# Tuning an antibody against a helix-turn-helix protein

The target is an HTH cro/C1-type domain-containing protein from Eubacteriales, or possibly one domain of it. The site spans helix and loop, mixing greasy, polar and charged side chains.

Target sequence: METLKHKPYMKLKGKMKENNIIANDLAHLLNISSTAVLQKINGQSDFFLSEATKIVNEYNWKYEIFLN

Starting antibody Fv, heavy and light chains: VH: QVQLVQSGAEVKKPGASVKVSCKASGYTSTDALSSWVRQAPGQGIEWMGWILVDSGNTNYAQKVQGRVTMTTDRSTSTAYMDLRSLRSDDTAVYYCARGPFGDDDYGIYFDGMEVWGQGTTVTVSS VL: DVVMTQSPLSLPVTLGQPASISCRSSQSLLDSDGNTYLNWFQQRPGQSPRRLIYKVSNRDSGVPDRFSGSGSGTDFTLKISRVEAEDVGFYYCMQSAFKPFTFGGGTKVEIK

Co-folded model of the target and the binder:
Amino acid sequence: METLKHKPYMKLKGKMKENNIIANDLAHLLNISSTAVLQKINGQSDFFLSEATKIVNEYNWKYEIFLN
Amino acid sequence: QVQLVQSGAEVKKPGASVKVSCKASGYTSTDALSSWVRQAPGQGIEWMGWILVDSGNTNYAQKVQGRVTMTTDRSTSTAYMDLRSLRSDDTAVYYCARGPFGDDDYGIYFDGMEVWGQGTTVTVSS
Amino acid sequence: DVVMTQSPLSLPVTLGQPASISCRSSQSLLDSDGNTYLNWFQQRPGQSPRRLIYKVSNRDSGVPDRFSGSGSGTDFTLKISRVEAEDVGFYYCMQSAFKPFTFGGGTKVEIK
């Protein structure tokens, strides 16, 4: 049983769906596994600031997508 | 040489607002992050938030979320922190800090807190 | 948010003697890029903070070599090999691995 570190990033999920971006795309961008990406999105772990910054810069998004 | 000069001390009543400015001189185009912290009398440093200078992307501490707005004016090299609905526990010295953010070509990560302003005392009292 | 815990809160030292300040984070600061984003700041009485050390052990320009940092994961140490009068003040660890940035509660170094 895993206790969540944060609520799932629903704004990030929405941006991904809107732009046809899947977990594997972020996995390649961040050089981590798709499983690790899903865990970070769903609150089992969190993105490092470096990882969040790569996502924001790659897609020209706002850091606000990591707010719940 | 880079310097950050902040606006002068402010005395405010509860419920008012304060806008602190932070003007940079000698800064280069590599300056990417502007951060704000505060330090209540006899207390430690509390992070309030930051703003990416070029994009305007912001991140605020949850404790001040909804009461704070951070902006930049690139034409004057000035950052602003506007704190609204002031309470007595907002009494503090407010500092701005700036610097490069993220990795450079050598893999050195910068946290944007290379240079600090002199501080602005904000006192909130009845 | 990542909680940063410093000890001791107060550290009286004799001039010329070593000082050691501990900092612990509530989660690992080791990034997948292999870097550990733990920084140290000094605040002399009546002055603004000044960064001393970034990424655990890298001294900023102009910082004397008597200051050194070490540690990994969640446990970090700032050492002053021989305390000088100018080293009096507060010392803060700060993590920049996760947003938002968070500081430790501070350690007051004073000459006894």
């Amino acid at each position: 049983m895993e206790t969540l570190k944060h609520k799932p990033y629903m704004k990030l999920k929405g941006k991904m769906k809107e732009n046809n971006i899947i977990a594997n795309d972020l996995a390649h961008l961040l050089n981590i596994s798709s499983t690790a990406v899903l865990q970070k999105i769903n609150g089992q772990s969190d993105f490092f600031l470096s990882e969040a910054t790569k996502i924001v810069n790659e897609y020209n998004w706002k850091y606000e997508i990591f707010l719940n | 040489q880079v310097q950050l000069v902040q606006s002068g001390a402010e005395v405010k009543k509860p419920g008012a607002s304060v806008k602190v400015s932070c003007k940079a001189s000698g800064y280069t185009s590599t300056d990417a992050l502007s951060s704000w912290v505060r330090q209540a009398p006899g207390q430690g440093i509390e992070w309030m938030g930051w703003i990416l200078v070029d994009s305007g992307n912001t991140n605020y501490a949850q404790k001040v979320q909804g009461r704070v707005t951070m902006t930049t004016d690139r034409s004057t090299s000035t950052a602003y922190m506007d704190l609204r609905s002031l309470r007595s526990d907002d009494t503090a010295v407010y500092y701005c800090a700036r610097g490069p953010f993220g990795d450079d070509d050598y893999g050195i990560y910068f946290d944007g807190m290379e240079v600090w302003g002199q501080g602005t005392t904000v006192t909130v009292s009845s | 948010d990542v909680v940063m815990t410093q000890s001791p809160l107060s550290l009286p030292v004799t001039l010329g003697q070593p000082a050691s300040i501990s900092c612990r984070s509530s989660q690992s600061l080791l990034d997948s890029d292999g870097n550990t984003y733990l920084n140290w700041f000094q605040q002399r009485p009546g002055q603004s903070p000044r960064r001393l050390i970034y990424k655990v052990s890298n001294r900023d320009s102009g910082v004397p070599d008597r200051f050194s940092g070490s540690g990994s994961g969640t446990d970090f140490t700032l050492k002053i090999s021989r305390v000088e009068a100018e080293d009096v003040g507060f010392y803060y660890c700060m993590q920049s691995a996760f947003k938002p940035f968070t500081f430790g509660g501070g350690t007051k170094v004073e000459i006894k």

Numbering runs sequentially along each chain, and antibody residues are labeled heavy or light. All structures and binding effects here are computational predictions, with no experimental measurements behind them. A script picks the swaps, and each trial is compared with the parent sequence, the best design so far.

## Trial 1: Heavy 50 and 109

Swapping heavy tryptophan 50 to tyrosine and heavy tyrosine 109 to phenylalanine underperforms badly in silico. In the parent sequence, heavy Trp50 rests against target Tyr63, while heavy Tyr109 grazes target Leu49. The variant finds no reliable pose, so the cause stays open.

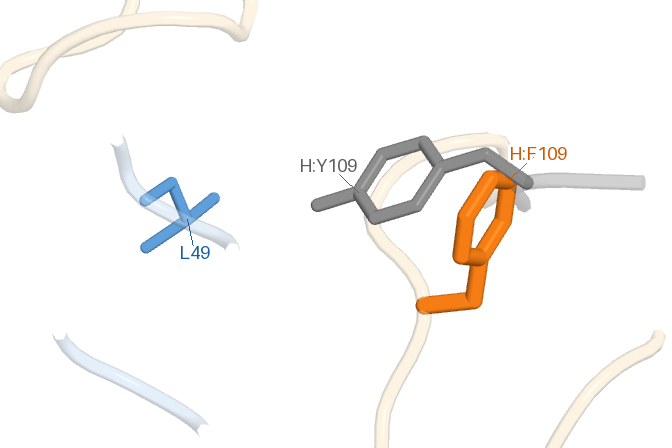
Heavy tyrosine 109 to phenylalanine near target Leu49, overlaid on the parent pose, with the old side chain gray, the new one orange and target residues blue. Only one of the repeated predictions is pictured each time, with dashes for its possible hydrogen bonds; some don't hold up in repeat predictions, and the text doesn't count them.

## Trial 2: Heavy 101 and light 28

Heavy phenylalanine 101 to tryptophan, with light serine 28 to tyrosine, also underperforms by a wide margin. Heavy Phe101 normally leans on target Leu49, and light Ser28 skims target Phe48. Extra bulk may crowd the site, but no dependable complex emerges to show it.

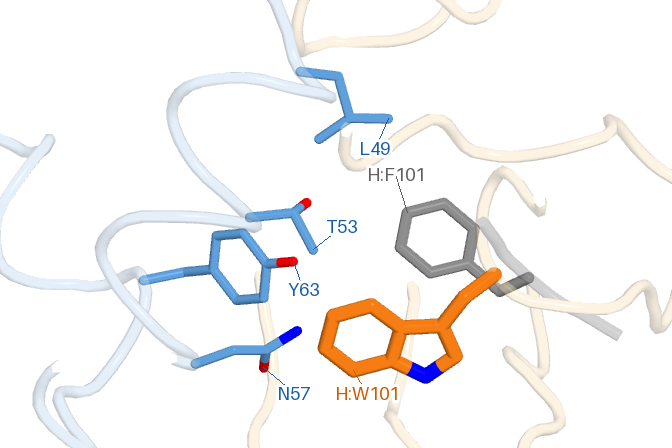
Heavy phenylalanine 101 to tryptophan on the parent pose, with target Leu49, Thr53, Asn57 and Tyr63.

## Trial 3: Heavy 110 and light 37

With heavy phenylalanine 110 to leucine and light tyrosine 37 to tryptophan, the design strongly outperforms its parent in silico. Neither old residue holds a steady contact. Now heavy Leu110 settles against target Ser50 and Thr53, and light Trp37 also meets that serine.

Light Asp33 gains a salt bridge to target Lys54, and light Asp31 no longer sits near the like-charged target Glu51. Closer fit and better charge pairing plausibly both help. The two swaps carry forward.

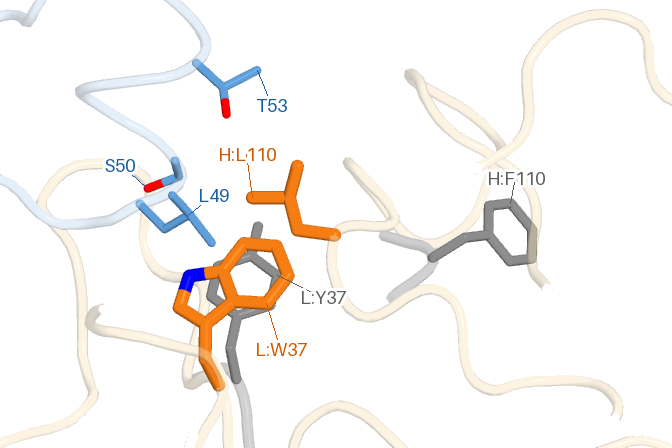
Heavy phenylalanine 110 to leucine and light tyrosine 37 to tryptophan, with target Leu49, Ser50 and Thr53.

## Trial 4: Light 30 and 99

Light leucine 30 to tyrosine plus light lysine 99 to arginine performs about level with the parent sequence. Light 30 only brushes target Phe48 either way. Where the lysine grazes target Leu67, arginine lies against target Leu49 and Phe66 and hydrogen-bonds to the latter's backbone. Light Trp37 loses target Ser50, perhaps canceling the gain. Neither swap is kept.

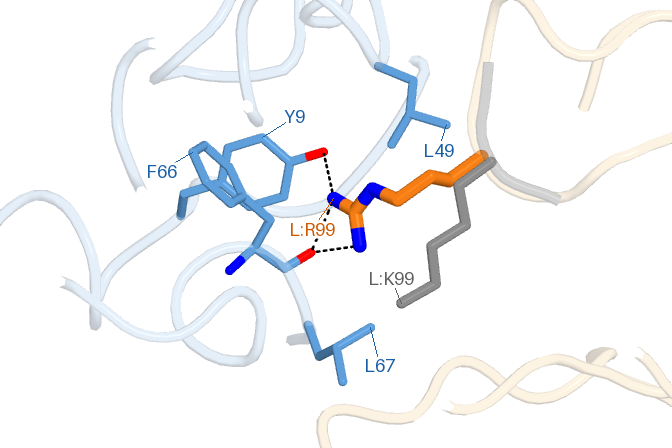
Light lysine 99 to arginine, with target Tyr9, Leu49, Phe66 and Leu67.

## Trial 5: Heavy 57 and light 28

Heavy asparagine 57 to tryptophan and light serine 28 to leucine make little difference in silico. Heavy Asn57 hydrogen-bonds to the backbone of target Trp61 and Tyr63. In a shifted pose, tryptophan trades those bonds for nonpolar contact with target Leu49, Tyr63 and Leu67, apparently an even exchange. Light 28 remains peripheral, and the parent sequence stands.

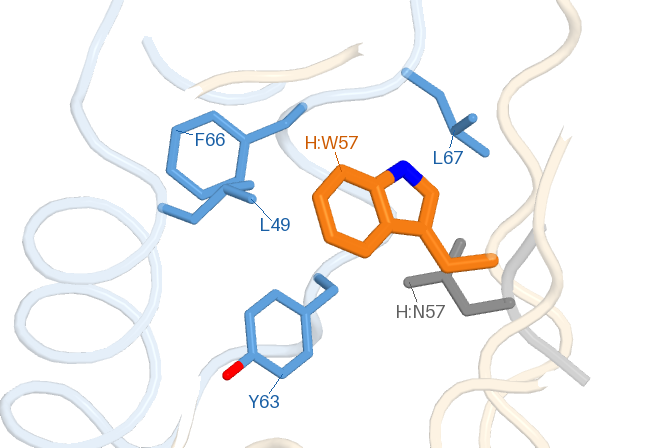
Heavy asparagine 57 to tryptophan, with target Leu49, Tyr63, Phe66 and Leu67.

## Trial 6: Heavy 54 and 57

Pairing heavy aspartate 54 to asparagine with heavy asparagine 57 to threonine outperforms the parent sequence. Heavy 54 has no lasting contact before or after, and heavy Thr57 gives up the backbone bonds to rest on target Glu64. Heavy Leu52 picks up target Tyr63 and heavy Ile108 picks up target Ser50, though other contacts disappear. The contacts offer no clean explanation. Both swaps are kept.

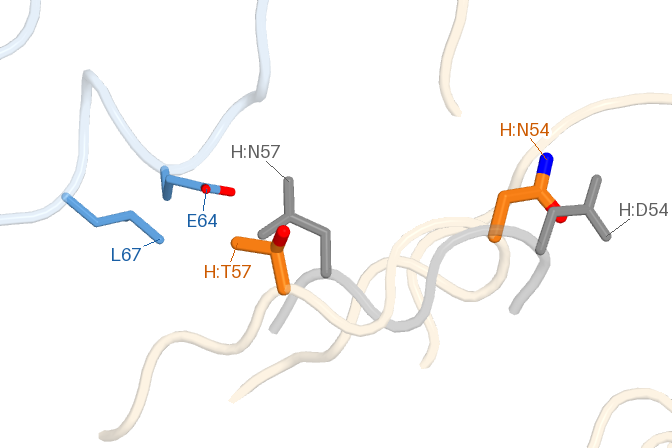
Heavy asparagine 57 to threonine and heavy aspartate 54 to asparagine, with target Glu64 and Leu67.

## Trial 7: Light 31 and 98

Light aspartate 31 to glycine, together with light phenylalanine 98 to histidine, underperforms severely. In the parent sequence, light Asp31 touches target Phe48 and hydrogen-bonds to target Ser50, while light Phe98 covers target Asp46, Phe47 and Phe48. Glycine cannot make that side-chain bond and histidine is more polar, but the variant's placement is too uncertain to assign blame.

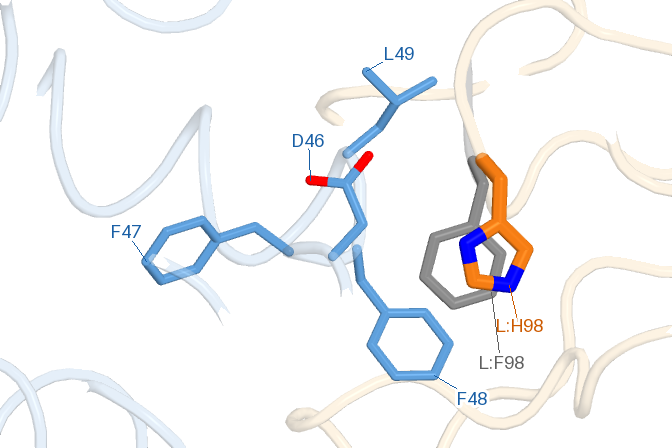
Light phenylalanine 98 to histidine on the parent pose, with target Asp46, Phe47, Phe48 and Leu49.

## Trial 8: Heavy 57 and light 101

Heavy threonine 57 to asparagine, a reversion, and light phenylalanine 101 to valine together outperform the parent in silico. The asparagine's amide regains the backbone bonds to target Trp61 and Tyr63. That tyrosine also gains a hydrogen bond with heavy Trp50 and contact with heavy Asn59.

Light Val101 only skims target Leu49, which the phenylalanine presses against, while heavy Trp50 now reaches it. The smaller side chain may be making room. This becomes the parent sequence.

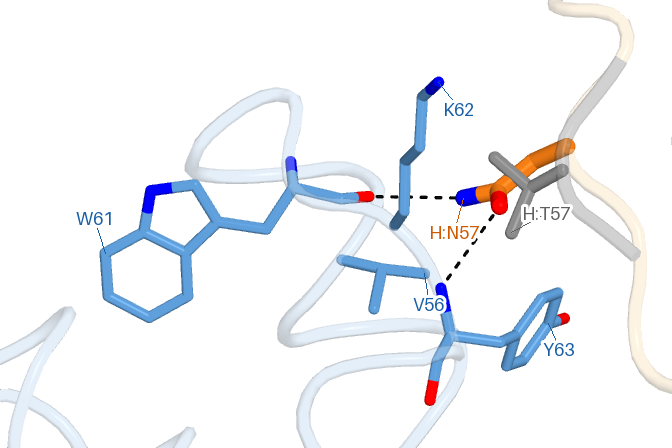
Heavy threonine 57 to asparagine, with target Val56, Trp61, Lys62 and Tyr63.

## Trial 9: Heavy 52 and 59

The combination of heavy leucine 52 to valine and heavy asparagine 59 to proline underperforms. Both original residues flank target Tyr63. The pose shifts, leaving valine against target Leu67 and proline just grazing it. Heavy Trp50 and Asn57 each lose a hydrogen bond, which seems to outweigh a new salt bridge from light Lys99 to target Asp46.

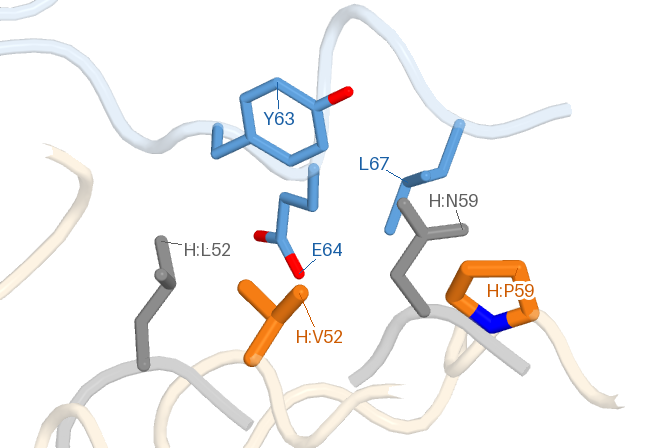
Heavy leucine 52 to valine and heavy asparagine 59 to proline, with target Tyr63, Glu64 and Leu67.

## Trial 10: Heavy 50 and light 99

Swapping heavy tryptophan 50 to leucine and light lysine 99 to tryptophan underperforms sharply in silico. Leucine keeps none of the indole's contacts with target Leu49 and Tyr63, including its hydrogen bond. Light Trp99 retains the former and reaches the latter, but heavy Ile108 lets go of target Ser50, Thr53 and Lys54. An aromatic ring elsewhere appears to be a poor substitute.

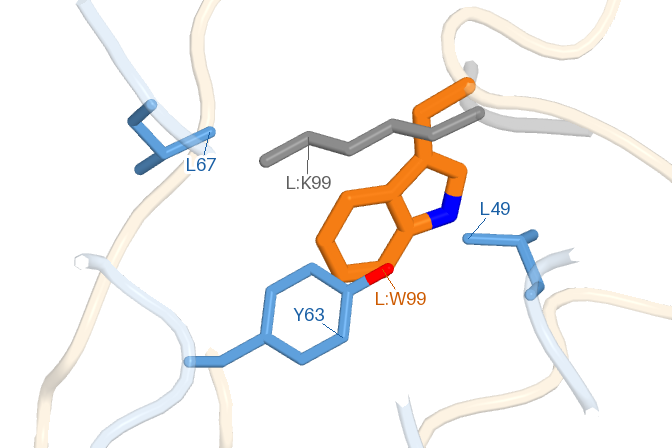
Light lysine 99 to tryptophan, with target Leu49, Tyr63 and Leu67.

## Trial 11: Heavy 52 and light 27

Heavy leucine 52 to threonine with light glutamine 27 to tryptophan falls far below the parent sequence. Heavy Leu52 ordinarily meets target Tyr63, and light Gln27 brushes target Lys5. Shorter, more polar threonine may suit the ring poorly, though there is no trustworthy pose to check.

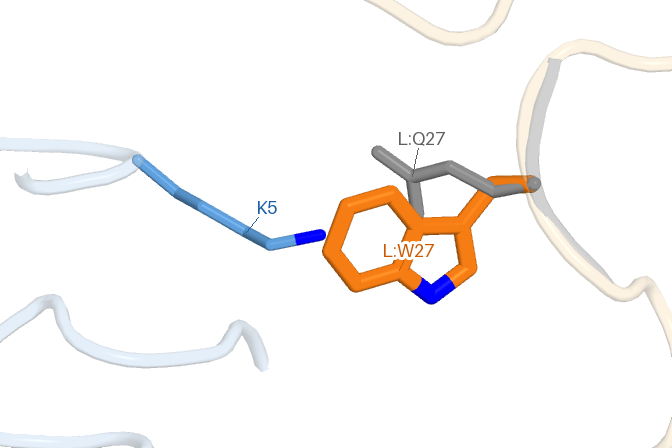
Light glutamine 27 to tryptophan on the parent pose, beside target Lys5.

## Trial 12: Heavy 52 and light 99

Here heavy leucine 52 to phenylalanine joins light lysine 99 to leucine, and the pair greatly underperforms. Each keeps its target partner, Tyr63 and Leu49 respectively. However, heavy Trp50 loses both its packing and its hydrogen bond with target Tyr63, and heavy Phe101 leaves target Thr53. The harm seems to fall on neighboring contacts.

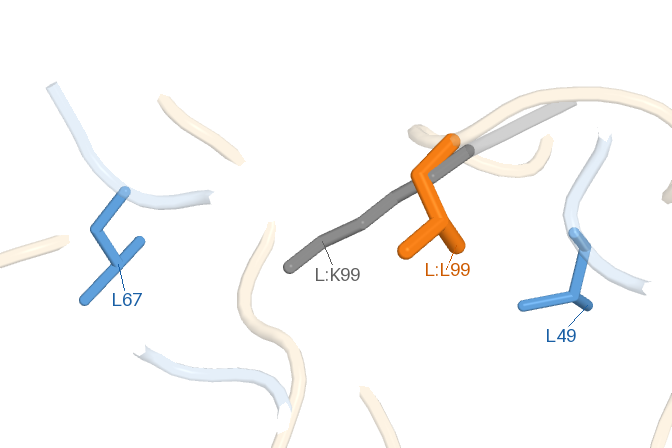
Light lysine 99 to leucine, with target Leu49 and Leu67.

## Trial 13: Heavy 57 and 58

In silico, heavy asparagine 57 to tryptophan plus heavy threonine 58 to valine underperforms dramatically. Tryptophan again replaces backbone bonds with nonpolar contact, at target Tyr63 and Leu67. The pose moves, and heavy 58, Trp50 and Asn59 all lose touch with that tyrosine. The same tryptophan is tolerated in trial 5, so its effect may depend on the parent or the accompanying swap.

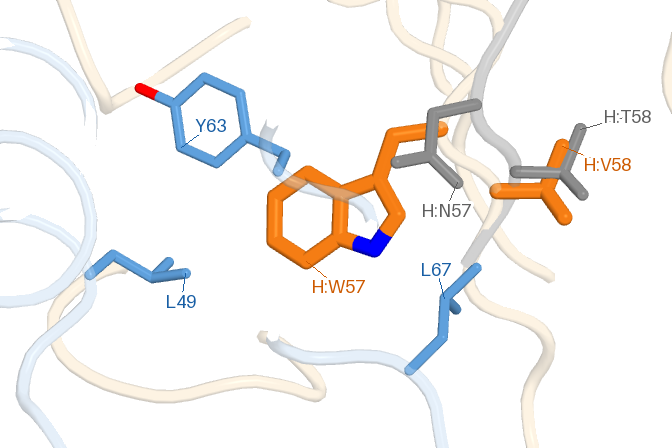
Heavy asparagine 57 to tryptophan and heavy threonine 58 to valine, with target Leu49, Tyr63 and Leu67.

## Trial 14: Light 28 and 98

Light serine 28 to glycine and light phenylalanine 98 to serine roughly match the parent sequence. Light 28 loses its faint touch on target Phe48, and light Ala97 stops leaning on it. The phenylalanine's coverage of target Asp46 through Phe48 dwindles to glancing contacts. That ring looks dispensable, which points suspicion in trial 7 toward light 31. The parent stays.

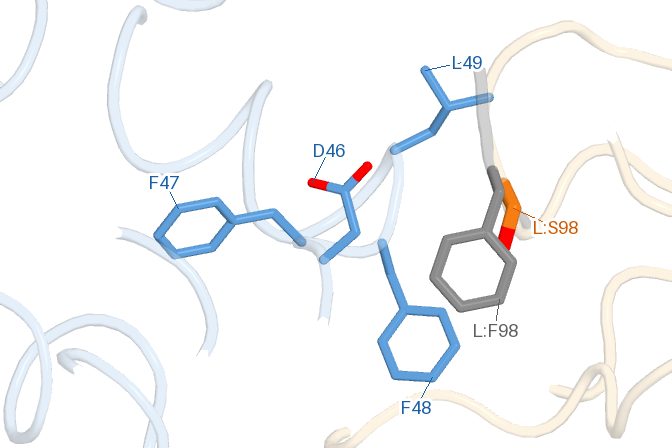
Light phenylalanine 98 to serine, with target Asp46, Phe47, Phe48 and Leu49.

## Trial 15: Heavy 110 and light 31

A design with heavy leucine 110 to lysine and light aspartate 31 to serine underperforms by a long way. It puts a charge where leucine nestles against target Leu49 and Thr53, and shortens the side chain bonded to target Ser50. Either could explain why no convincing pose forms.

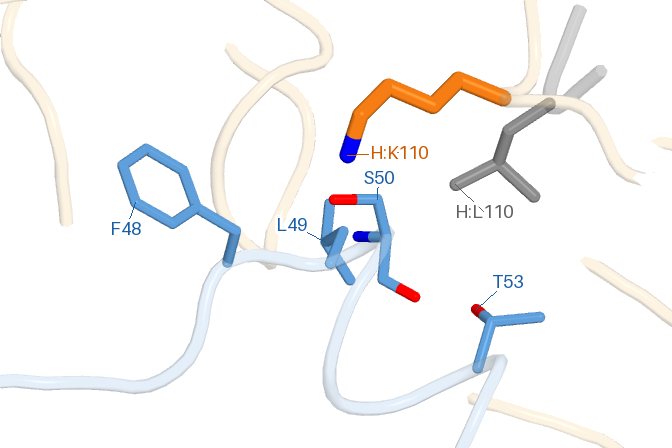
Heavy leucine 110 to lysine on the parent pose, with target Phe48, Leu49, Ser50 and Thr53.

## Trial 16: Heavy 57 and light 31

Heavy asparagine 57 to glycine, alongside light aspartate 31 to serine, underperforms steeply in silico. The swaps remove the amide that grips the target backbone at Trp61 and Tyr63, and the carboxylate facing target Ser50. Disturbing both polar anchors may be why the model cannot place the antibody reliably.

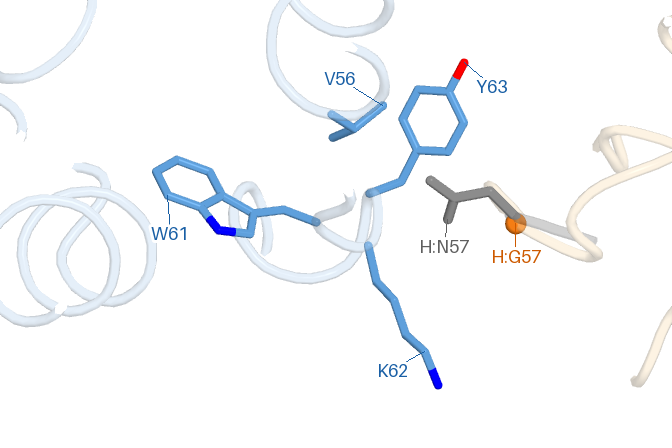
Heavy asparagine 57 to glycine on the parent pose, with target Val56, Trp61, Lys62 and Tyr63.

## Trial 17: Heavy 59 and light 97

Heavy asparagine 59 to phenylalanine and light alanine 97 to tryptophan leave the design far behind its parent. Heavy Asn59 borders target Tyr63, while light Ala97 tucks against target Phe48 and shares a backbone hydrogen bond with target Leu49. Such close quarters probably leave little room for rings, though no credible pose confirms a clash.

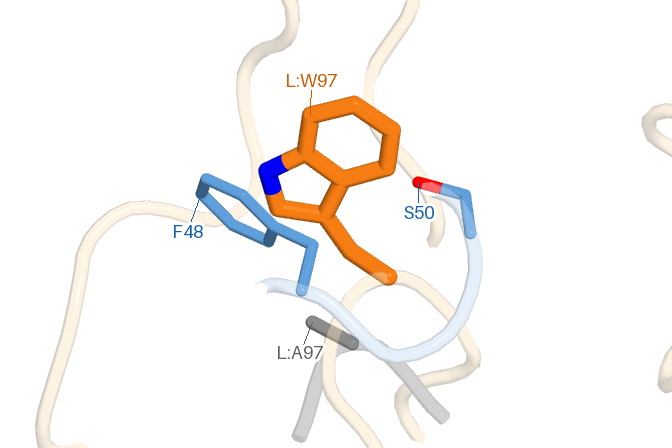
Light alanine 97 to tryptophan on the parent pose, with target Phe48 and Ser50.

## What this target wants

The best design comes from trial 8 and far outperforms the start in silico, with a confidently predicted interface. It carries heavy Asn54 and Leu110, and light Trp37 and Val101.

Final sequence: VH: QVQLVQSGAEVKKPGASVKVSCKASGYTSTDALSSWVRQAPGQGIEWMGWILVNSGNTNYAQKVQGRVTMTTDRSTSTAYMDLRSLRSDDTAVYYCARGPFGDDDYGIYLDGMEVWGQGTTVTVSS VL: DVVMTQSPLSLPVTLGQPASISCRSSQSLLDSDGNTWLNWFQQRPGQSPRRLIYKVSNRDSGVPDRFSGSGSGTDFTLKISRVEAEDVGFYYCMQSAFKPVTFGGGTKVEIK

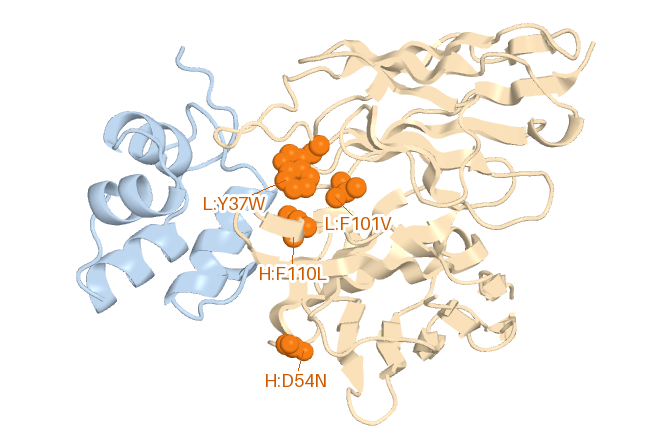
The final complex, with the target pale blue, the antibody pale orange and side chains that differ from the start as orange spheres.

Because swaps come in pairs, individual preferences are inferences. Around target Tyr63, the predictions favor a large, hydrogen-bonding aromatic at heavy 50, a medium aliphatic at heavy 52, and small amides at heavy 57 and 59, although heavy 57 sometimes accepts alternatives.

Along the target helix from Leu49 to Lys54, they favor hydrophobic heavy Phe101, Ile108 and Leu110, plus light Trp37. Light Asp31 and Asp33 supply acidic partners for target Ser50 and Lys54. Light 97 is best kept small and light 99 long and basic, while light 28 and 98 appear more forgiving.

The predictions argue against disrupting the cluster around target Tyr63, removing light Asp31, putting charge at heavy 110, or forcing larger rings into close contacts.